Editing a minibinder against an AcrR-family regulator

The starting design was a helical minibinder of 76 residues, set against an AcrR-family DNA-binding transcriptional regulator from Actinomycetes. All structures and binding outcomes described here were computed, and none was measured.

Target sequence, possibly one domain of the protein: MPRVTESHRAERRAEILAAAARLFADNGFHATSMAGIIAESGLSAGAVYRYFRSKEELIGAVAEFVMSTADQVFEQLLAEEATPSPGDVTSAMVEGVAGRLIHDPVIGADMTRLAVQIWSEALRNPDVLARVSHVVVRLRGHCAEVARRWQDAGNLPADVAPDQVGAAMLSLVQGYILQRLLLPETDASYYVAGVRALLSGKT

Starting binder sequence: GLSDEEIAARRKELIEKIYEKVKKQAGGNLDDEDLEFILFLAELTLSDPSSEFLEFEAAFLPWVNSDDLSDDYYPN

Predicted complex (target, then binder):
């Protein structure tokens, strides 16, 4: 017999998550307090603690949201091409970061800043590492499948392992994320031109 | 800093205030989410005192000291 409907519960949870994500993106996980998140959310302490019992629980929820959103964006991009080259896919993933993940309108935070915070947290938190690794394996698998199909079409040498190509493809996307955050003027189209040059080699 | 005994005493007092406010906001009709929150508070009173208590206290003091029974628990 809840006083709050399922729809209102989801909305409240999303508001708290977005508030936490904004502060985590700006200040990192360790510099952000539950009191700060409560203030940023505009909700009461009683309301927030009903949905999240600790900062650690919020960190986990934000990490899940960021990784799930990235996974969805990349799955959509991969589904839009019938027989894309590794260069096409890697370029689309970089453009997806630039167009869909830097300014997420739902959360109101830069998802790429959160991704770096989550990668850092994974270095000291085995539960976060397990979550991150699961998504990385999935994304590498998608990239590897692109490479395998490209190879089957005669466009990569038979002695190249598609899994190795997939790992490199994902690394180039992660490299864009890091480079843009360290050099904020980095243009996605400038970076993509380099990606295409590297991955356009003749078979 | 505060000793473990001082933290435990302040925590118990704070949690009792939180519980009383939850009861007032519910009008005596506690739902499943209220009961889950009350169980969390009960578990907290049985745990070892921690340095994180001051952050918990800072988050809750404005709320427990307010007479406002705002709508953020009761959407209509």
């Amino acid at each position: 017999m809840p006083r709050v409907t399922e729809s209102h519960r989801a909305e409240r949870r999303a508001e708290i998550l977005a508030a936490a994500a904004r502060l985590f993106a700006d200040n990192g996980f360790h510099a952000t307090s539950m009191a700060g998140i409560i203030a940023e959310s505009g909700l009461s302490a009683g309301a927030v603690y009903r949905y999240f019992r600790s900062k650690e629980e919020l960190i986990g929820a934000v990490a899940e949201f960021v990784m799930s959103t990235a996974d969805q964006v990349f799955e959509q991009l991969l589904a839009e091409e019938a027989t894309p080259s590794p260069g096409d896919v890697t370029s689309a993933m970089v453009e997806g970061v630039a167009g869909r993940l830097i300014h997420d309108p739902v959360i109101g935070a830069d998802m790429t800043r959160l991704a770096v915070q989550i990668w850092s947290e994974a270095l000291r938190n085995p539960d976060v590492l397990a979550r991150v690794s699961h998504v990385v394996v999935r994304l590498r698998g998608h990239c590897a499948e692109v490479a395998r199909r490209w190879q089957d079409a005669g466009n990569l040498p038979a002695d190249v392992a598609p899994d190795q190509v997939g790992a490199a493809m994902l690394s180039l996307v992660q490299g864009y994320i890091l480079q843009r955050l360290l050099l904020p003027e980095t243009d996605a189209s400038y970076y993509v031109a380099g990606v295409r040059a590297l991955l356009s080699g003749k078979t | 800093g505060l000793s473990d005994e001082e933290i435990a005493a302040r925590r118990k007092e704070l949690i009792e205030k939180i519980y009383e406010k939850v009861k007032k906001q519910a009008g005596g009709n506690l739902d499943d989410e209220d009961l889950e929150f009350i169980l969390f508070l009960a578990e907290l009173t049985l745990s070892d005192p921690s340095s994180e208590f001051l952050e918990f206290e800072a988050a809750f003091l404005p709320w427990v000291n307010s007479d406002d029974l705002s709508d953020d628990y009761y959407p209509n």

The binder's second helix laid Phe37 against target Tyr49 and Arg50, while nearby Asp34 formed salt bridges with target Arg3 and Arg50. From its third helix, Ala59, Phe60 and Trp63 covered target Ala35, Ser44 to Gly46, and Tyr49. Its tail reached target Arg3 and His8.

Each round edited the baseline, meaning the best design so far. Edited residues always belong to the binder, and the partners they touched belong to the target.

1. Ser51→Asp + Asp67→Pro changed two loop residues that had no steady contact with the target. The predicted hold became far tighter, and this design became the baseline. Neither new residue touched the target steadily, but the binder shifted: Glu36 paired with target Arg53, Gln25 hydrogen-bonded to Arg50 and Phe37 reached Gly46, while some contacts near the target's N-terminus were lost. Proline may have stiffened its loop, though neither edit could be credited alone.

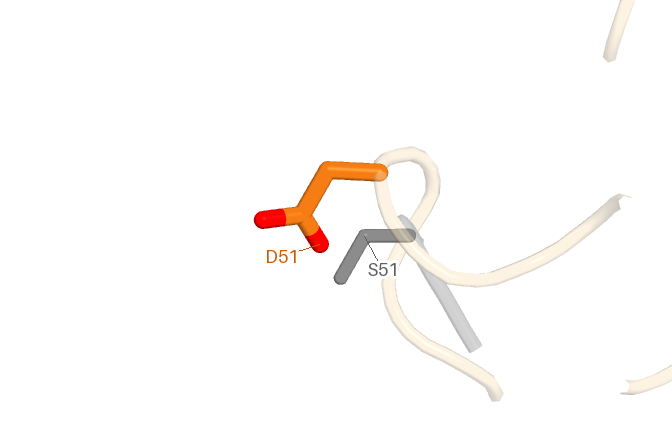
Ser51→Asp, with the old binder laid onto the new pose, the old side chain gray and the new orange; target residues, blue elsewhere, are too distant to draw. Throughout, dashed lines are the polar contacts of just the one model drawn; the discussion ignores those that don't recur across predictions.

2. Lys12→Ala + Phe60→Leu replaced a lysine without a steady partner and a ring resting on target Ala45 and Tyr49. Once these edits were introduced, modelled binding was neither tighter nor weaker, and the baseline stayed. Leu60 kept the same partners, suggesting that an aliphatic side chain could serve here.

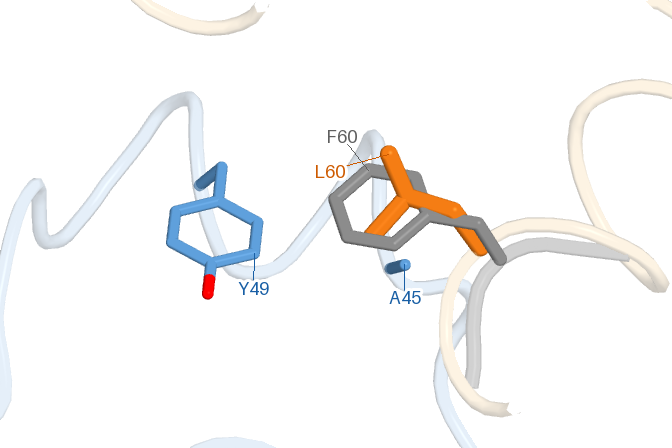
Phe60→Leu beside target Ala45 and Tyr49.

3. Leu39→Ala + Ser50→Ala trimmed two residues with no lasting target contact. The outcome for predicted engagement was essentially no change, and the edits were not kept. The binder shifted and Gln25 lost its hydrogen bond to target Arg50, perhaps offset by new packing on Tyr49 and Val4.

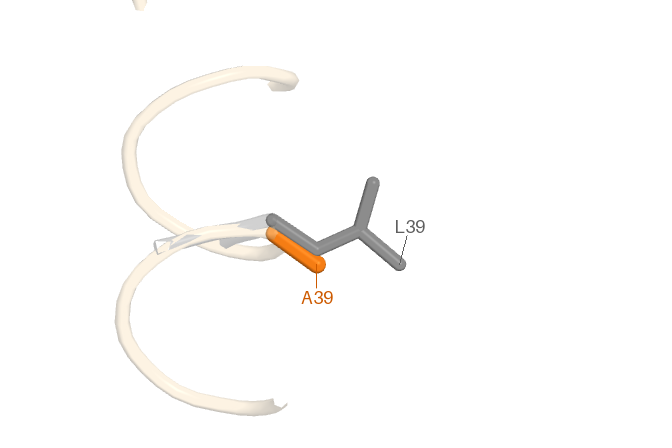
Leu39→Ala, with no target residue near enough to draw.

4. Phe37→His + Asp72→Lys altered the ring covering target Gly46, Tyr49 and Arg50, and a tail residue hydrogen-bonded to His8. The computed effect on binding was strongly unfavorable. No reliable pose emerged. Histidine may have been too polar for that patch, or lysine may have been repelled by the arginine-rich surface.

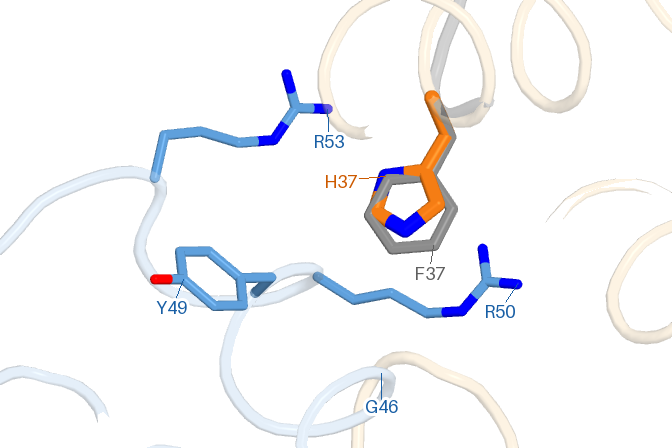
Phe37→His laid onto the earlier pose, beside target Gly46, Tyr49, Arg50 and Arg53.

5. Thr45→Ala + Ser50→Ala removed two hydroxyl groups from residues lacking steady partners. The predicted hold was about the same, so the baseline stood. The alanines stayed out of contact, while Asp31 gained a salt bridge to target Arg3 and Gln25 released Arg50. Both hydroxyls appeared dispensable.

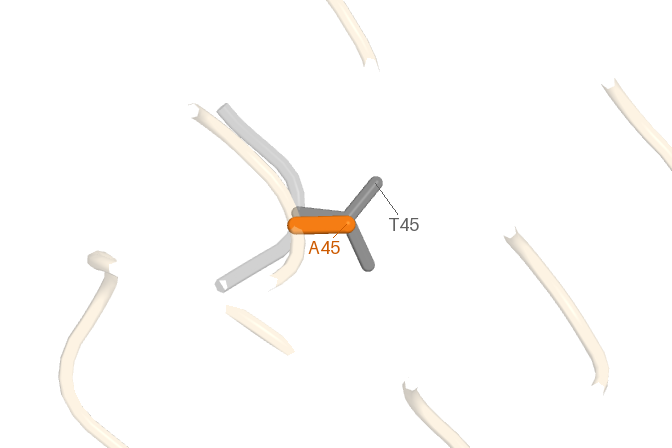
Thr45→Ala, with no target residue within drawing range.

6. Phe37→Glu + Asp72→Tyr returned to the residues touching target Gly46, Tyr49, Arg50 and His8. With these edits, the design became a far weaker binder in prediction. It could not be placed with confidence. Burying a carboxylate where a nonpolar ring had been was probably costly, although the bulkier tail residue may have contributed.

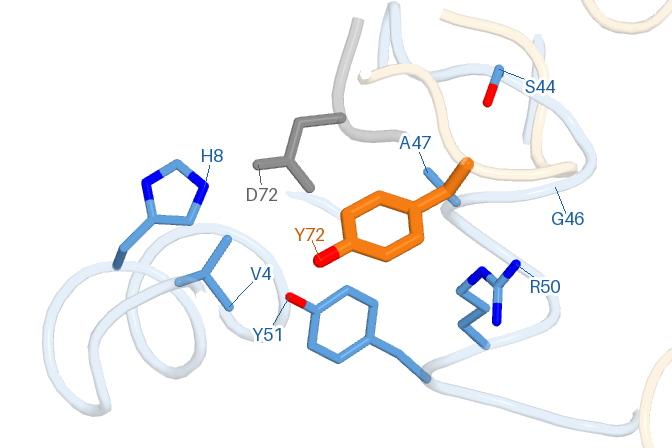
Asp72→Tyr laid onto the earlier pose, near target residues including Val4, His8, Ser44 and Arg50.

7. Phe37→Leu + Glu55→Trp exchanged the same ring and a glutamate lying against target Ala35. The outcome for modelled engagement was a large loss. The binder's position became uncertain. Since leucine is also nonpolar, the site may have required phenylalanine's flat shape, unless the large tryptophan caused the trouble.

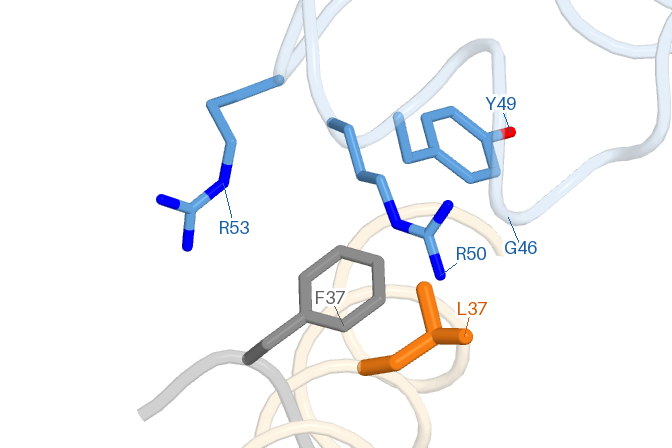
Phe37→Leu beside target Gly46, Tyr49, Arg50 and Arg53.

8. Ala59→Val + Tyr73→Trp enlarged residues touching target Ala35 and Leu43, respectively. The predicted effect on binding was highly unfavorable. Val59 additionally reached target Ile38, Ala45 and Tyr49, but Trp73 only grazed Ser44. The binder shifted, separating Phe37 from target Gly46 and Leu41 from Tyr49. Either the branched valine or the bulky indole may have unsettled the fit.

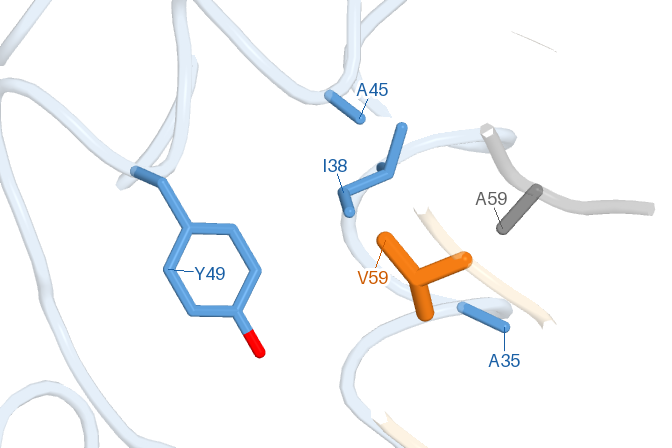
Ala59→Val among target Ala35, Ile38, Ala45 and Tyr49.

9. Ile38→Val + Ala59→Met shortened a binder residue with no steady partner and lengthened the one on target Ala35. The predicted hold was tighter, and both edits joined the baseline. Met59 lay against target Met34, Ala35, Ile38 and Tyr49. In the shifted pose, binder Asp31, Glu33 and Asp34 gained salt bridges to target Arg3. Flexible methionine plausibly filled a hydrophobic hollow, although its effect was not separated from that of Val38.

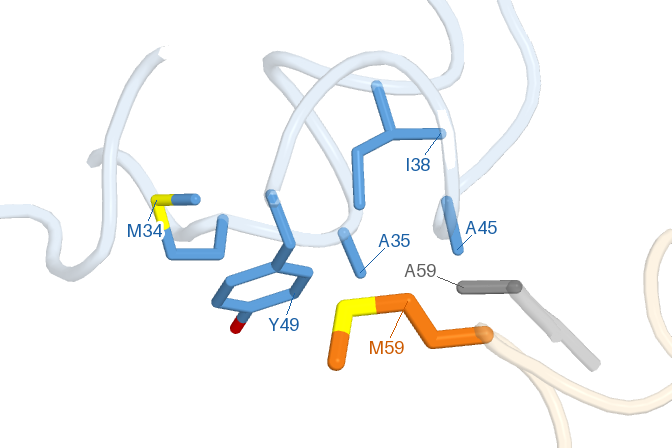
Ala59→Met among target Met34, Ala35, Ile38, Ala45 and Tyr49.

10. Met59→Val + Tyr73→Phe changed that methionine and a tyrosine that now lay against target Arg3, Arg50 and Tyr51, with a backbone hydrogen bond to Val4. Once they were introduced, computed binding became far weaker. No dependable pose remained. Shorter reach at position 59, loss of the tyrosine hydroxyl, or both could have been responsible.

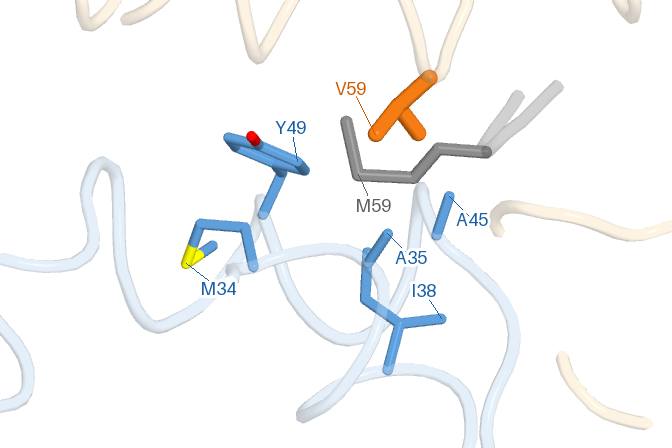
Met59→Val among target Met34, Ala35, Ile38, Ala45 and Tyr49.

11. Asp34→Thr + Phe37→Trp replaced the acid bridging target Arg3 and Arg50 and the ring over Gly46, Tyr49 and Arg50. The outcome for predicted engagement was a steep loss. The complex had no well-defined arrangement. Threonine could not form salt bridges, and tryptophan may have been too large to lie against the target helix.

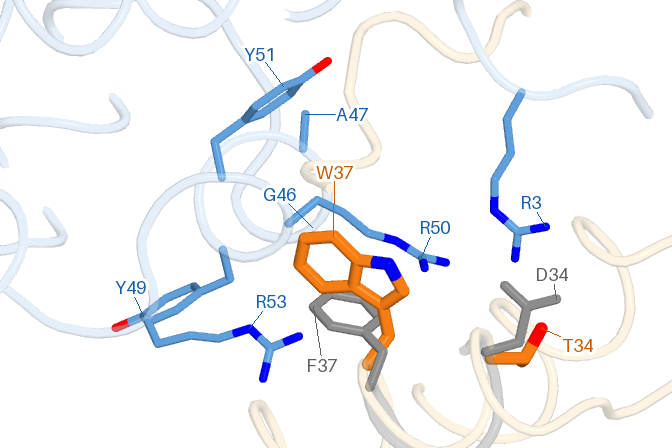
Asp34→Thr + Phe37→Trp laid onto the earlier pose, near target residues including Arg3, Gly46, Tyr49 and Arg50.

12. Glu36→Leu + Leu41→Met altered the salt-bridge partner of target Arg53 and a leucine touching Tyr49. The modelled effect on binding was strongly unfavorable. Leu36 had no steady partner. Met41 still met target Tyr49, but Phe40 left that ring and Phe37 left Gly46. The missing charge pair and disturbed packing were both plausible causes.

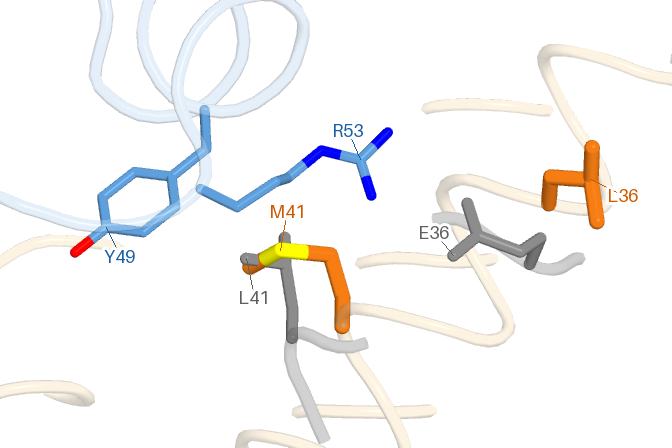
Glu36→Leu + Leu41→Met beside target Tyr49 and Arg53.

13. Glu33→Arg + Asp34→Glu reversed one charge facing target Arg3 and lengthened the acid paired with Arg3 and Arg50. The predicted hold was looser. Neither new residue kept steady contact, and binder Asp31 also released Arg3. The added arginine probably repelled the target's own, while glutamate may have carried its charge out of position.

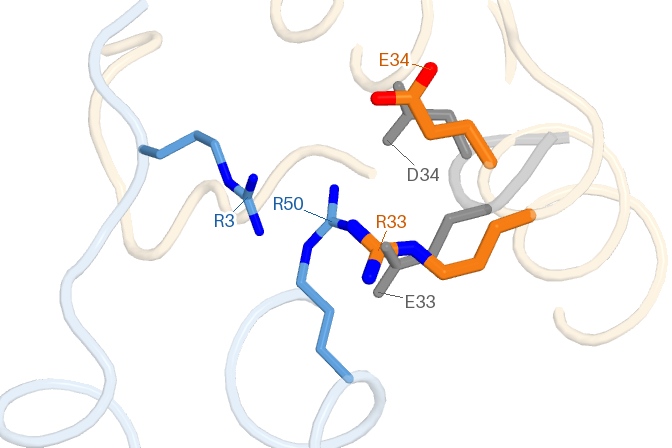
Glu33→Arg + Asp34→Glu beside target Arg3 and Arg50.

14. Phe37→Ala + Glu55→Thr removed the ring over target Gly46, Tyr49 and Arg50 and changed a glutamate that no longer had a steady partner. With these edits in place, expected binding became far weaker. No trustworthy placement was found. Because only Phe37 had been in contact, its lost packing was the likelier cause.

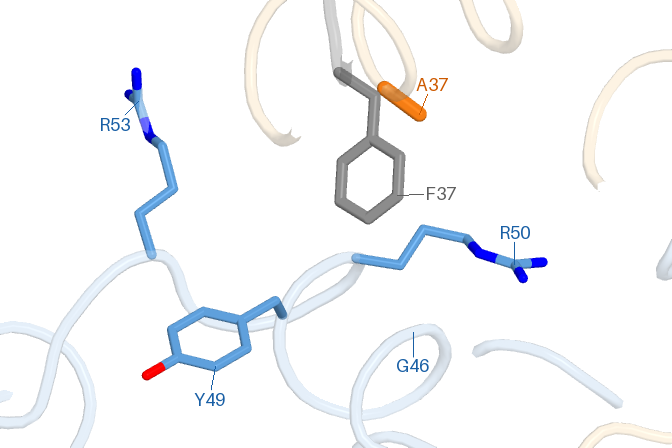
Phe37→Ala beside target Gly46, Tyr49, Arg50 and Arg53.

15. Phe37→Glu + Phe40→Val replaced that ring together with its neighbor on target Tyr49 and Arg53. The outcome for computed engagement was a large loss. The pose was unresolved, probably because much of the nonpolar surface enclosing target Tyr49 had gone.

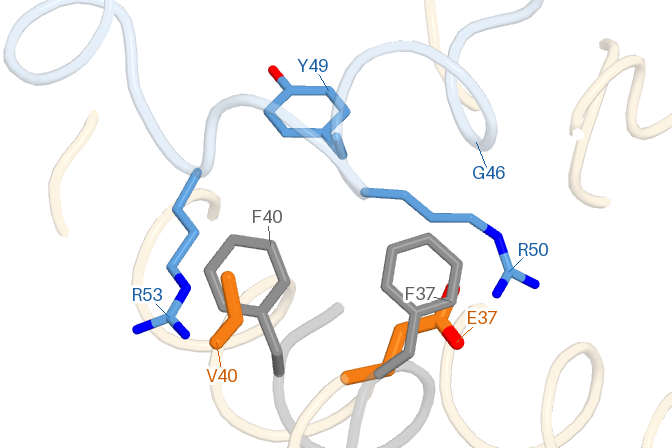
Phe37→Glu + Phe40→Val beside target Gly46, Tyr49, Arg50 and Arg53.

16. Phe40→Glu + Tyr73→Glu put acids in place of the rings on target Tyr49 and Arg53 and on Arg3, Arg50 and Tyr51. The predicted effect on binding was very unfavorable. Glu40 paired with target Arg53, but Glu36 lost that partner, and Glu73 merely brushed Val4. Complementary charge apparently could not replace aromatic packing.

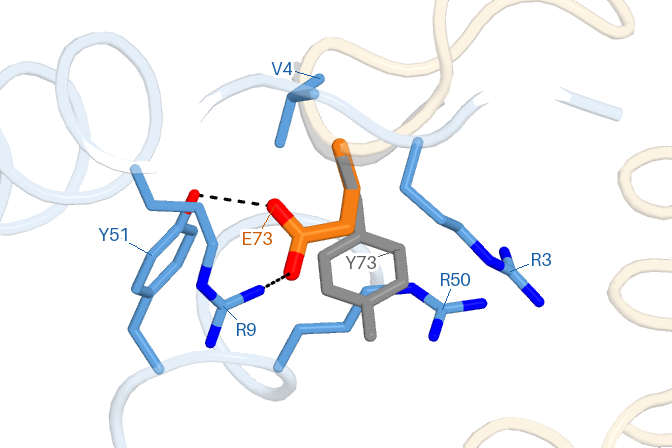
Tyr73→Glu near target Arg3, Val4, Arg9, Arg50 and Tyr51.

17. Asp31→Glu + Phe40→Glu lengthened an acid paired with target Arg3 and replaced the ring on Tyr49 and Arg53. The modelled hold was far looser. Glu31 had no steady partner, and in the shifted pose Asp72 left target His8 and Leu43. Glu40 again took Arg53 from Glu36, suggesting that packing had been sacrificed merely to exchange salt bridges.

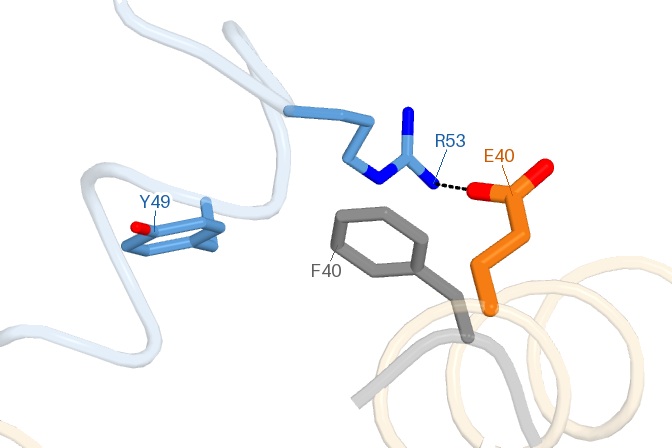
Phe40→Glu beside target Tyr49 and Arg53.

The best design was the baseline from round 9, carrying Ile38→Val + Ser51→Asp + Ala59→Met + Asp67→Pro. It was predicted to bind far better than the start, with a confidently modelled interface.

Final binder sequence: GLSDEEIAARRKELIEKIYEKVKKQAGGNLDDEDLEFVLFLAELTLSDPSDEFLEFEAMFLPWVNSPDLSDDYYPN

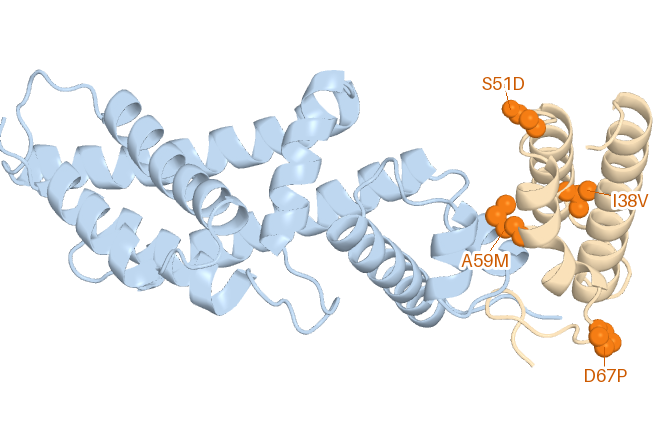
The whole final complex, with the target pale blue, the binder pale orange and side chains that differ from the start as orange spheres.

Against this target, the predictions favored a nonpolar core around target Tyr49, built from binder Phe37, Phe40, Leu41, Leu44, Met59 and Phe60, with Trp63 alongside on target Ser44 and Gly46. Phenylalanine at 37 had the strongest support: every design replacing it fared far worse, though each carried a second edit. Position 59 appeared to suit a long, flexible hydrophobic side chain, and position 60 tolerated leucine.

Around that core, the predictions favored binder Asp31, Glu33, Asp34 and Glu36 facing target Arg3, Arg50 and Arg53, tyrosine at 73 beside the target's N-terminal segment, and the loop pair Asp51 and Pro67. They weighed against trading interface rings for acids and against neutralizing, reversing or lengthening the acidic side chains at the rim.